The target was a bacterial DUF4426 domain-containing protein: MNRTKWKGSSLVGSLMLGAAMLLGGCSDAPEGRAPPAQELSETFREFGNYEVHFNALRTDTLTPDIARSYGIQRAANRILLNVTLLHKDADQAPRKPVNATVQVDAYNLNGQLKNLEMRRIAEGEAIYYIGETSIAGSEILVFDIKVTPEGESQPLEVKLKREFDAS

The starting binder was a 117-residue nanobody: EVQLVESGGGLVQPGGSLTLSCAASGFTISLYVMAWYRQAPGKKRELVAYILNPFYPNYMKSVKGRFTISRDNAKNSVYLQMNSLRAEDTAVYYCAARNIETGTTYWGQGTLVTVSS

Predicted structure:
């Protein structure tokens, strides 16, 4: 299978071969150990067999086609929060999206409440929740996110604090 | 038959831009984590960016701020906008799809990007 391994080795560093690229030596495809979470912006938390994935972005960073498809107005002063709940049935099993009740309290550092209502998006078996709010100029927003998995009574709680600039 | 077909690669000068596209067929990408990997000559394939849903992209540090991954589930396609290209971005770029539920990963055949004067 196509697996990749990352090995920092330009060409053959030995002895200045300078010869044509070797071509022969089909080296083994690298193993598909790509643990994206450690090399990327971390925006998820684990709770037993659940993972809550969350991030927030300015809506003007969405492509026009995507914003239109989901009824989102692109603007530098509008912020979209995305929340996805994943569940794994067993250790090492792949995760799958599941239904939840998602409640979010959003506010800035002055304690001003932001209106934000989450809505569910389902695309086949994919499930995620989005909500939009607005900022004035540069603000640090805090999102207190409570995700209650369907069939559970205890919410999974995460907090996202992020600075946005409407310029 | 499941396929991922990349396009948009080519030769570009440093500081230039390219848009890569990945068209999926034989399956619907909505339940997949879509990703771009790259493999430079003599190096291991490395993750560049992935996207869980249209609103949840993630980037490796080396490309954050220069590259933008996006997906359009209705068009069954994934894109990589590459700006401010550097010589070290020269690589074959691969589209990948990992099924969230099963862990199954599909790979495209790659498209070459060369950044050179």

In the starting model, the nanobody's CDR2 loop lay across the target's strands, meeting polar residues such as His53, Asn55, Asn82 and Thr84 beside a hydrophobic patch around Tyr70, Leu80 and Ile130. CDR1 and CDR3 reached the target loops carrying Arg95, Pro97 and Glu125. Numbering is sequential along each chain and follows no antibody scheme.

All structures and binding effects here were computed, and confirming them would take experiments. Each round made one or two replacements in the incumbent, the best design up to that point.

## Round 1: Leu31Val and Tyr59Leu

Leu31 in CDR1 rested against the target's Pro97, Glu125 and Ala126, while Tyr59 in CDR2 had no consistent partner. With Leu31Val and Tyr59Leu, the binder's predicted hold on the target was essentially unchanged, and the starting design stayed.

The pose shifted, with Val31 keeping target Glu125 and Ala126 but losing Pro97, and Leu59 making no lasting contact. Leucine's reach to Pro97 seemed to be worth little, though the paired edit blurred that reading.

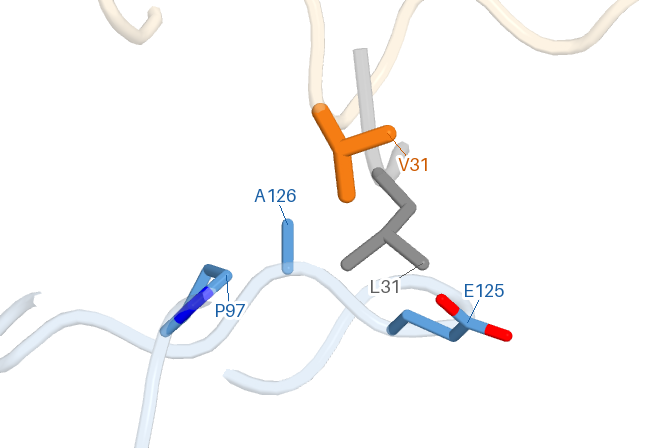
Leu31Val beside target Pro97, Glu125 and Ala126, with the old side chain in gray, the new one in orange and target residues in blue. The close-ups each come from a single predicted structure, whose polar contacts are dashed; some don't hold up in repeat predictions, and the text doesn't count them.

## Round 2: Phe55Trp

Phe55 in CDR2 nestled among the target's Leu62, Tyr70, Ile72, Leu80, Asn82, Tyr128 and Ile130, and its backbone hydrogen-bonded to target Asn55. Set against the incumbent, the Phe55Trp variant was predicted to bind more weakly.

It could not be placed reliably on the target, so its contacts were unknown. Tryptophan's double ring was plausibly too bulky for a pocket that already surrounded phenylalanine.

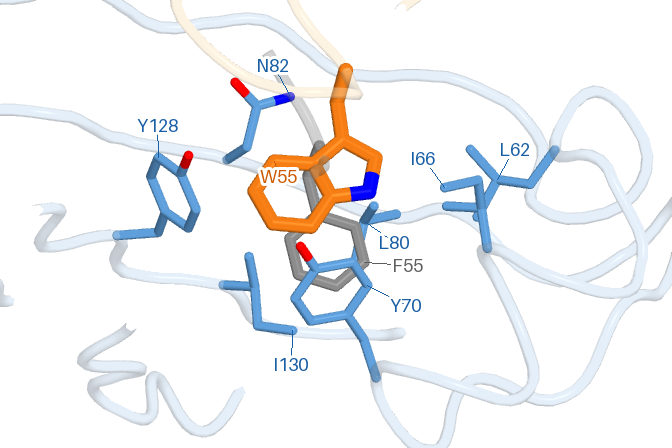
Phe55Trp with target Leu62, Ile66, Tyr70, Leu80, Asn82, Tyr128 and Ile130.

## Round 3: Phe55Tyr

Phe55Tyr added a hydroxyl to the same ring, in its largely hydrophobic pocket. Applied to this binder, the replacement was predicted to be detrimental to binding.

Again no dependable pose emerged. A buried hydroxyl needs room and a hydrogen-bond partner to make up for the water it leaves behind, and this pocket may have offered neither. Phe55 stayed.

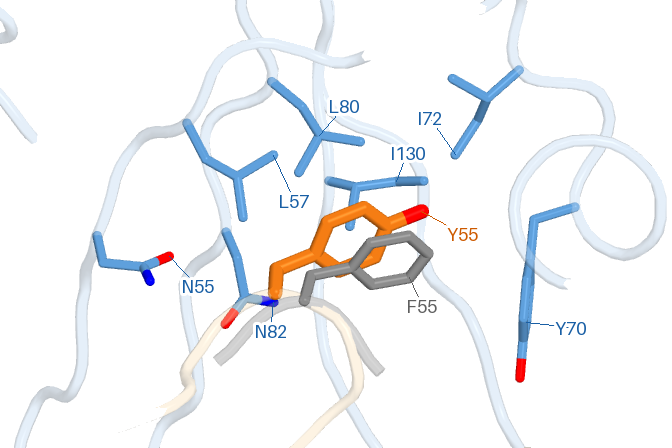
Phe55Tyr, laid onto the earlier design's pose, with target Asn55, Leu57, Tyr70, Ile72, Leu80, Asn82 and Ile130.

## Round 4: Asn53Gln and Tyr56Asn

In CDR2, Asn53 hydrogen-bonded to target Asn82 and Thr84 and leaned on Tyr128. The binder's Tyr56 lay against target Thr43, His53, Phe54 and Asn55, hydrogen-bonding to the first two. Together, Asn53Gln and Tyr56Asn made for a worse predicted binder.

The modelled arrangement was too uncertain to read. Glutamine's extra carbon could have pushed the amide past its partners, but the loss could not be assigned to either replacement alone.

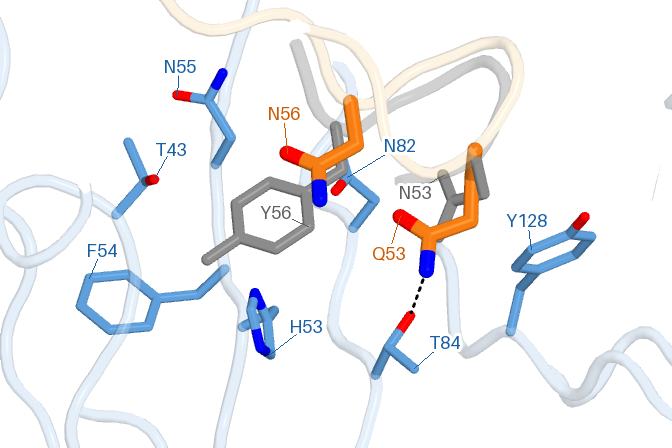
Asn53Gln and Tyr56Asn with target Thr43, His53, Phe54, Asn55, Asn82, Thr84 and Tyr128.

## Round 5: Asn53Ile

Asn53Ile exchanged the amide that bonded to target Asn82 and Thr84 for a branched hydrocarbon. Binding was expected to decrease relative to the incumbent.

There was no trustworthy pose to inspect, but isoleucine's side chain cannot form hydrogen bonds. This single replacement suggested that the small polar side chain of Asn53 mattered in its own right.

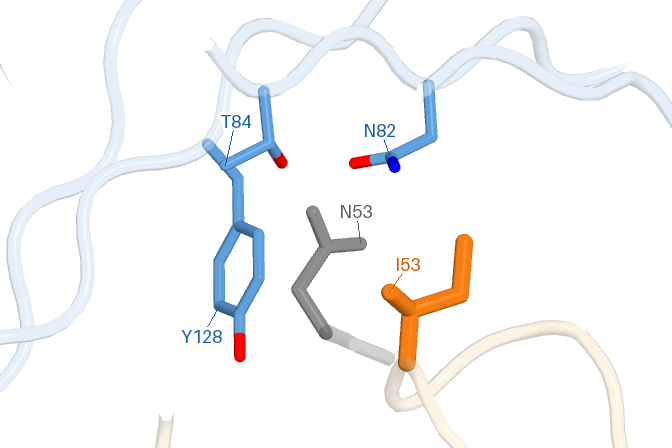
Asn53Ile with target Asn82, Thr84 and Tyr128.

## Round 6: Ser30Arg and Tyr56Pro

Ser30 in CDR1 only grazed target Glu123 and Ala126, whereas Tyr56 had its hydrogen bonds to target Thr43 and His53. Evaluated with Ser30Arg and Tyr56Pro, the nanobody was computed to bind more weakly than the incumbent.

Its position on the target was unresolved. Proline restricts the backbone and might have distorted CDR2 right beside Phe55, although the bulky arginine could also have been responsible.

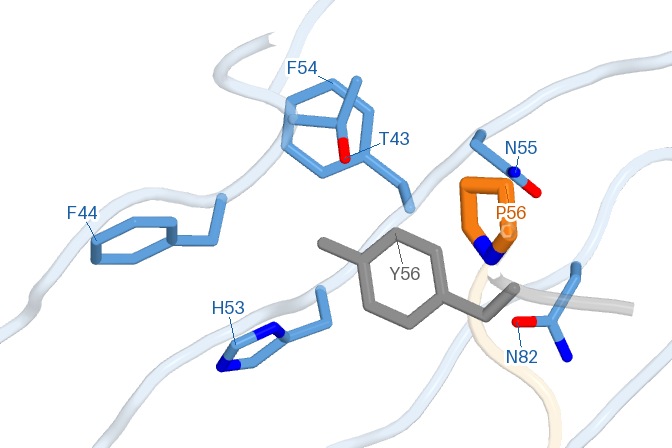
Tyr56Pro, laid onto the earlier design's pose, with target Thr43, Phe44, His53, Phe54, Asn55 and Asn82.

## Round 7: Met34Leu and Glu101Arg

Met34 in CDR1 made no regular target contact. Glu101 in CDR3 shared a backbone hydrogen bond with target Arg95, touched Lys96 and sat near the like-charged Glu125. With Met34Leu and Glu101Arg, the modelled hold was about the same, and neither was kept.

Leu34 remained uninvolved, while Arg101, in a shifted pose, formed salt bridges with target Glu46 and Glu51 but lay against the positive Arg95. The binder's Ile100 lost its backbone bond, and Leu31 and Phe55 each lost some packing. Gains and losses may have cancelled.

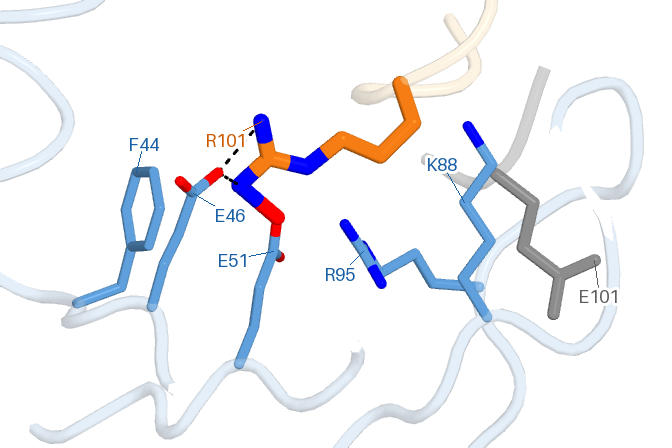
Glu101Arg, with the old binder laid onto the new pose, near target Phe44, Glu46, Glu51, Lys88 and Arg95.

## Round 8: Leu52Thr

Leu52 in CDR2 sat against the target's His53 and Thr84. Compared with the incumbent, the Leu52Thr variant was predicted to bind less tightly.

No convincing complex was obtained. Threonine is shorter and more polar than leucine, and probably could not cover the same stretch of strand surface.

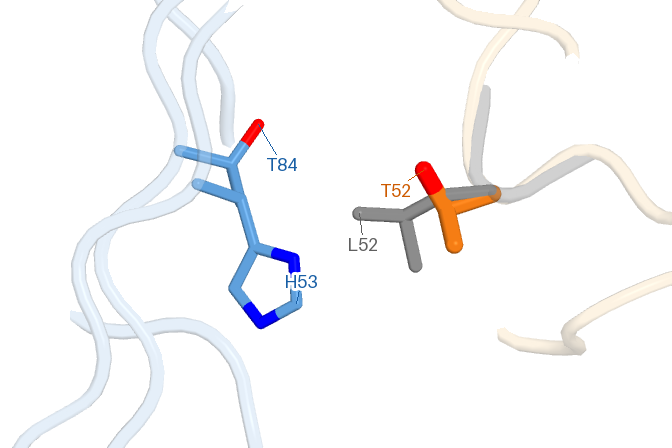
Leu52Thr, laid onto the earlier design's pose, with target His53 and Thr84.

## Round 9: Ile100Leu

Ile100 in CDR3 pressed against target Arg95, and their backbones shared a hydrogen bond. Ile100Leu was predicted to be beneficial for binding, and the variant became the incumbent.

As the pose adjusted, Leu100 kept the backbone bond and moved its packing to target Pro97. Leucine is the same size as isoleucine but branches farther from the backbone, which may have fitted the proline ring better.

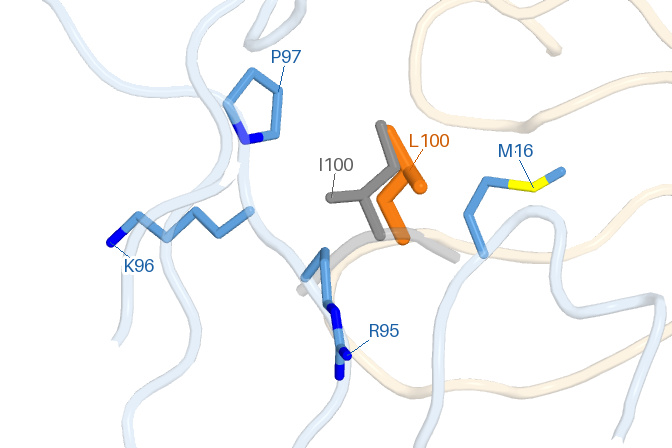
Ile100Leu with target Met16, Arg95, Lys96 and Pro97.

## Round 10: Leu31Gly

Leu31Gly removed the CDR1 side chain that touched target Pro97, Glu125 and Ala126. Against this target it made for a far better predicted binder, and it was carried forward.

Gly31 merely brushed target Glu123, Glu125 and Ala126. The binder resettled so that its Leu47 met target Leu40 and its Lys75 regained a salt bridge to target Asp65 seen in the starting model. There were apparent costs too: binder Asp72 again neared that negative charge, Pro54 left target Tyr128, and Leu100 lost its backbone bond.

Those contacts did not readily explain so large a gain. Glycine may have relieved crowding or allowed a backbone shape that neither leucine nor valine could easily adopt.

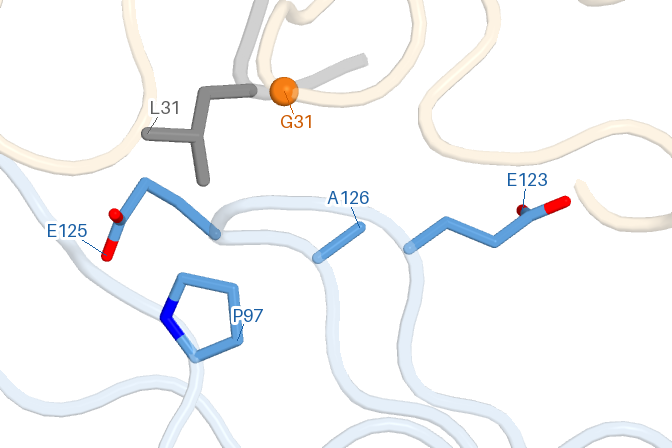
Leu31Gly with target Pro97, Glu123, Glu125 and Ala126.

## Round 11: Tyr56Leu

The binder's Tyr56 now hydrogen-bonded to target His53 and the Thr43 backbone, lying along His53, Phe54 and Asn55. With Tyr56Leu, binding was expected to stay roughly level with the incumbent, which kept its place.

Leu56 covered the same target stretch and reached Asn82. In the altered pose, binder Leu52 traded target Thr84 for His53, and binder Leu47 left target Leu40. The tyrosine's hydrogen bonds appeared to be dispensable.

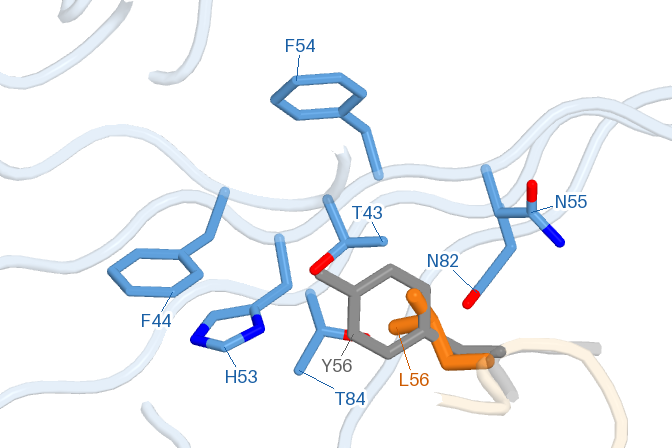
Tyr56Leu with target Thr43, Phe44, His53, Phe54, Asn55, Asn82 and Thr84.

## Round 12: Gly103Asn

Gly103 in CDR3 made only glancing contact with target Pro94. On evaluation, the Gly103Asn variant was predicted to bind more weakly than the incumbent.

Asn103 settled against that proline, but the binder moved. Its Asn53 lost the hydrogen bond to target Asn82, its Phe55 backbone switched from target Asn55 to Asn82, and its Leu47 came off target Leu40. A local contact seemed to have come at the expense of CDR2's fit.

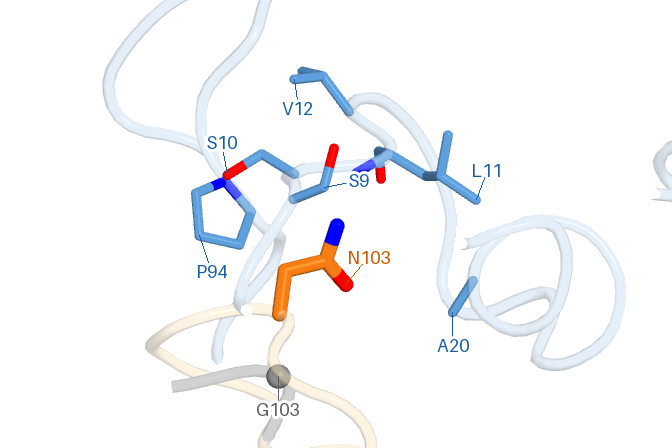
Gly103Asn with target Ser9, Ser10, Leu11, Val12, Ala20 and Pro94.

## Round 13: Gly31Lys and Tyr59Val

Gly31 skimmed target Glu123, Glu125 and Ala126, and the binder's Tyr59 by now shared a backbone hydrogen bond with target Ser41. With Gly31Lys and Tyr59Val, the predicted hold loosened sharply.

Lys31 formed a salt bridge with target Glu125, but the pose changed and Val59 had no stable contact. Binder Leu47, Leu100 and Glu101 lost their packing against target Leu40, Ala126 and Glu125, respectively. Restoring a side chain at 31 may have displaced the binder, though this round could not separate the two replacements.

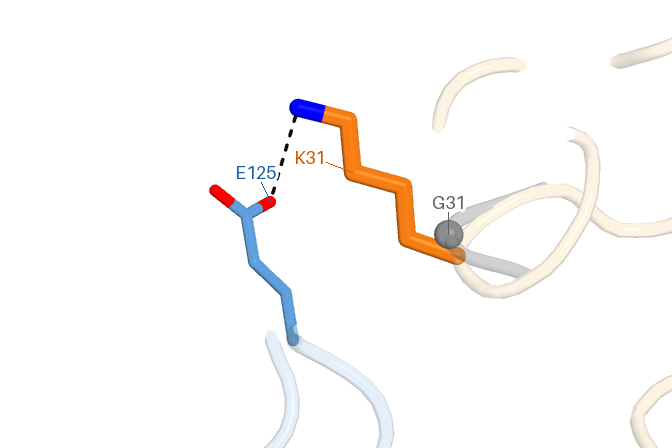
Gly31Lys, with the old binder laid onto the new pose, beside target Glu125.

## Round 14: Arg98Thr

Arg98 in CDR3 only just reached target Pro94. The Arg98Thr variant and the incumbent were predicted to bind about equally, so arginine stayed.

The pose shifted and Thr98 found no persistent partner, suggesting that this position contributed little to the interface.

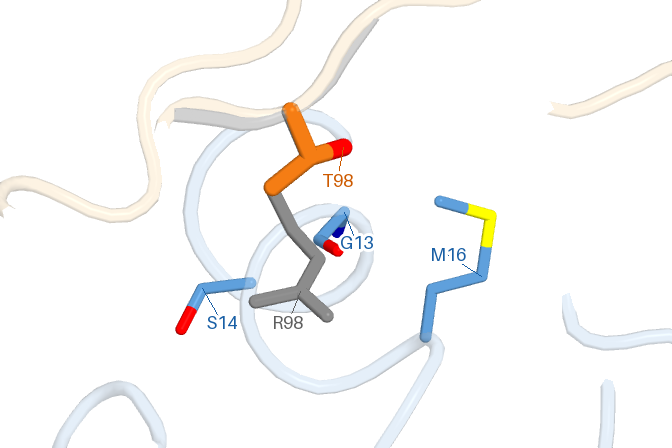
Arg98Thr, with the old binder laid onto the new pose, near target Gly13, Ser14 and Met16.

## Round 15: Tyr56Asn and Asn99Arg

Tyr56 still bonded to target Thr43 and His53, while Asn99 in CDR3 had no settled contact. Applied together, Tyr56Asn and Asn99Arg were predicted to benefit binding, and both passed into the incumbent.

Asn56 hydrogen-bonded to target Asn82, and Arg99 formed a salt bridge with target Glu125. The accompanying shift brought binder Leu52 onto target His53 and took binder Leu47 off target Leu40. A positive charge plausibly suited that acidic loop, but neither replacement was tested alone. The presence of Asn56 here also pointed to Asn53Gln as the likelier problem in round 4.

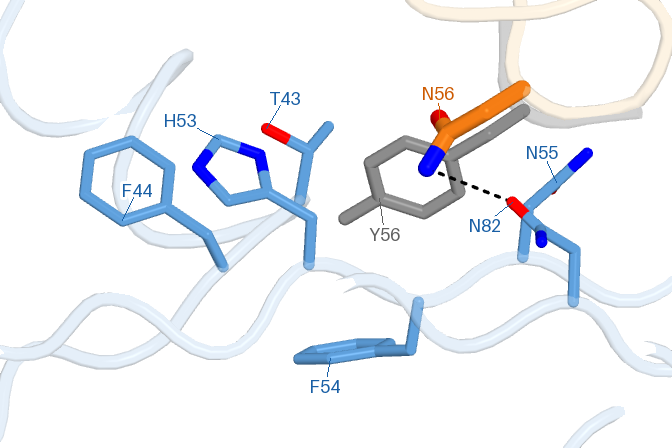
Tyr56Asn with target Thr43, Phe44, His53, Phe54, Asn55 and Asn82.

## Round 16: Gly31Lys

Gly31Lys now came alone, replacing a glycine that lightly touched target Glu125 and Ala126. Binding was expected to decrease greatly relative to the incumbent, and glycine was retained.

The binder shifted, and Lys31 made no sustained contact despite the acidic residues nearby. Lysine alone was thus enough for a large predicted loss, consistent with a need for glycine's small size or flexibility.

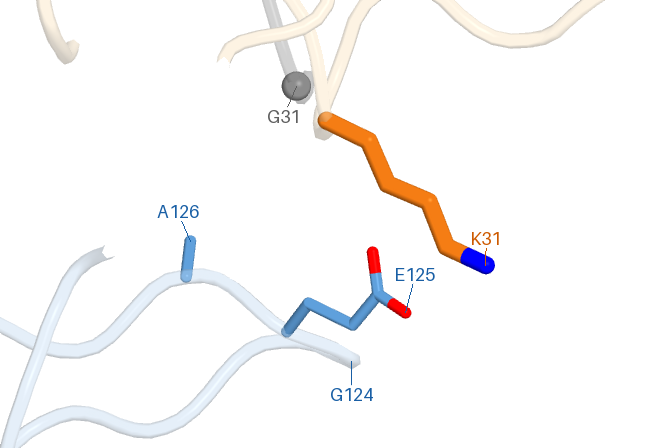
Gly31Lys with target Gly124, Glu125 and Ala126.

## What this target wants

The best design came from round 15. It carried Leu31Gly, Tyr56Asn, Asn99Arg and Ile100Leu, had a confidently modelled interface, and was predicted to bind far better than the start.

Its sequence was: EVQLVESGGGLVQPGGSLTLSCAASGFTISGYVMAWYRQAPGKKRELVAYILNPFNPNYMKSVKGRFTISRDNAKNSVYLQMNSLRAEDTAVYYCAARRLETGTTYWGQGTLVTVSS

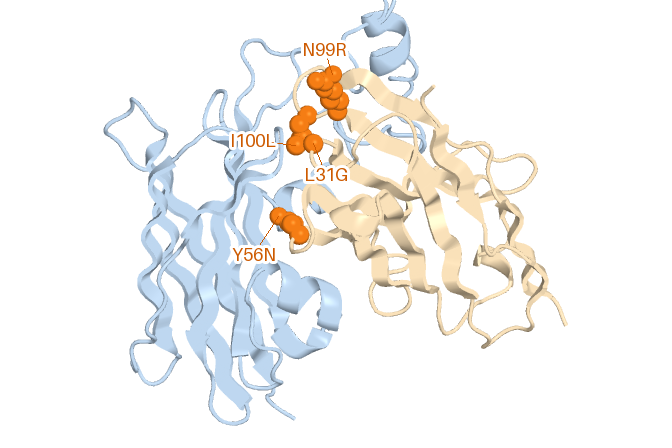
The whole final complex, with the target in pale blue, the binder in pale orange and side chains that differ from the start as orange spheres.

The predictions favored an interface anchored by CDR2: phenylalanine at 55 in the hydrophobic pocket, asparagine at 53 bonding to target Asn82 and Thr84, and leucine at 52 covering target His53 and Thr84. Binder position 56 was more forgiving, accepting tyrosine, leucine or, alongside Arg99, asparagine.

Around that anchor, they favored glycine at binder position 31, leucine at 100 against target Pro97 and, paired with Asn56, arginine at 99 facing target Glu125. They argued against larger or more polar rings at 55, isoleucine and probably glutamine at 53, threonine at 52, asparagine at 103 and especially lysine at 31. A new contact, even a salt bridge, brought no predicted gain in several variants that gave up contacts elsewhere, so each replacement is best judged across the whole interface.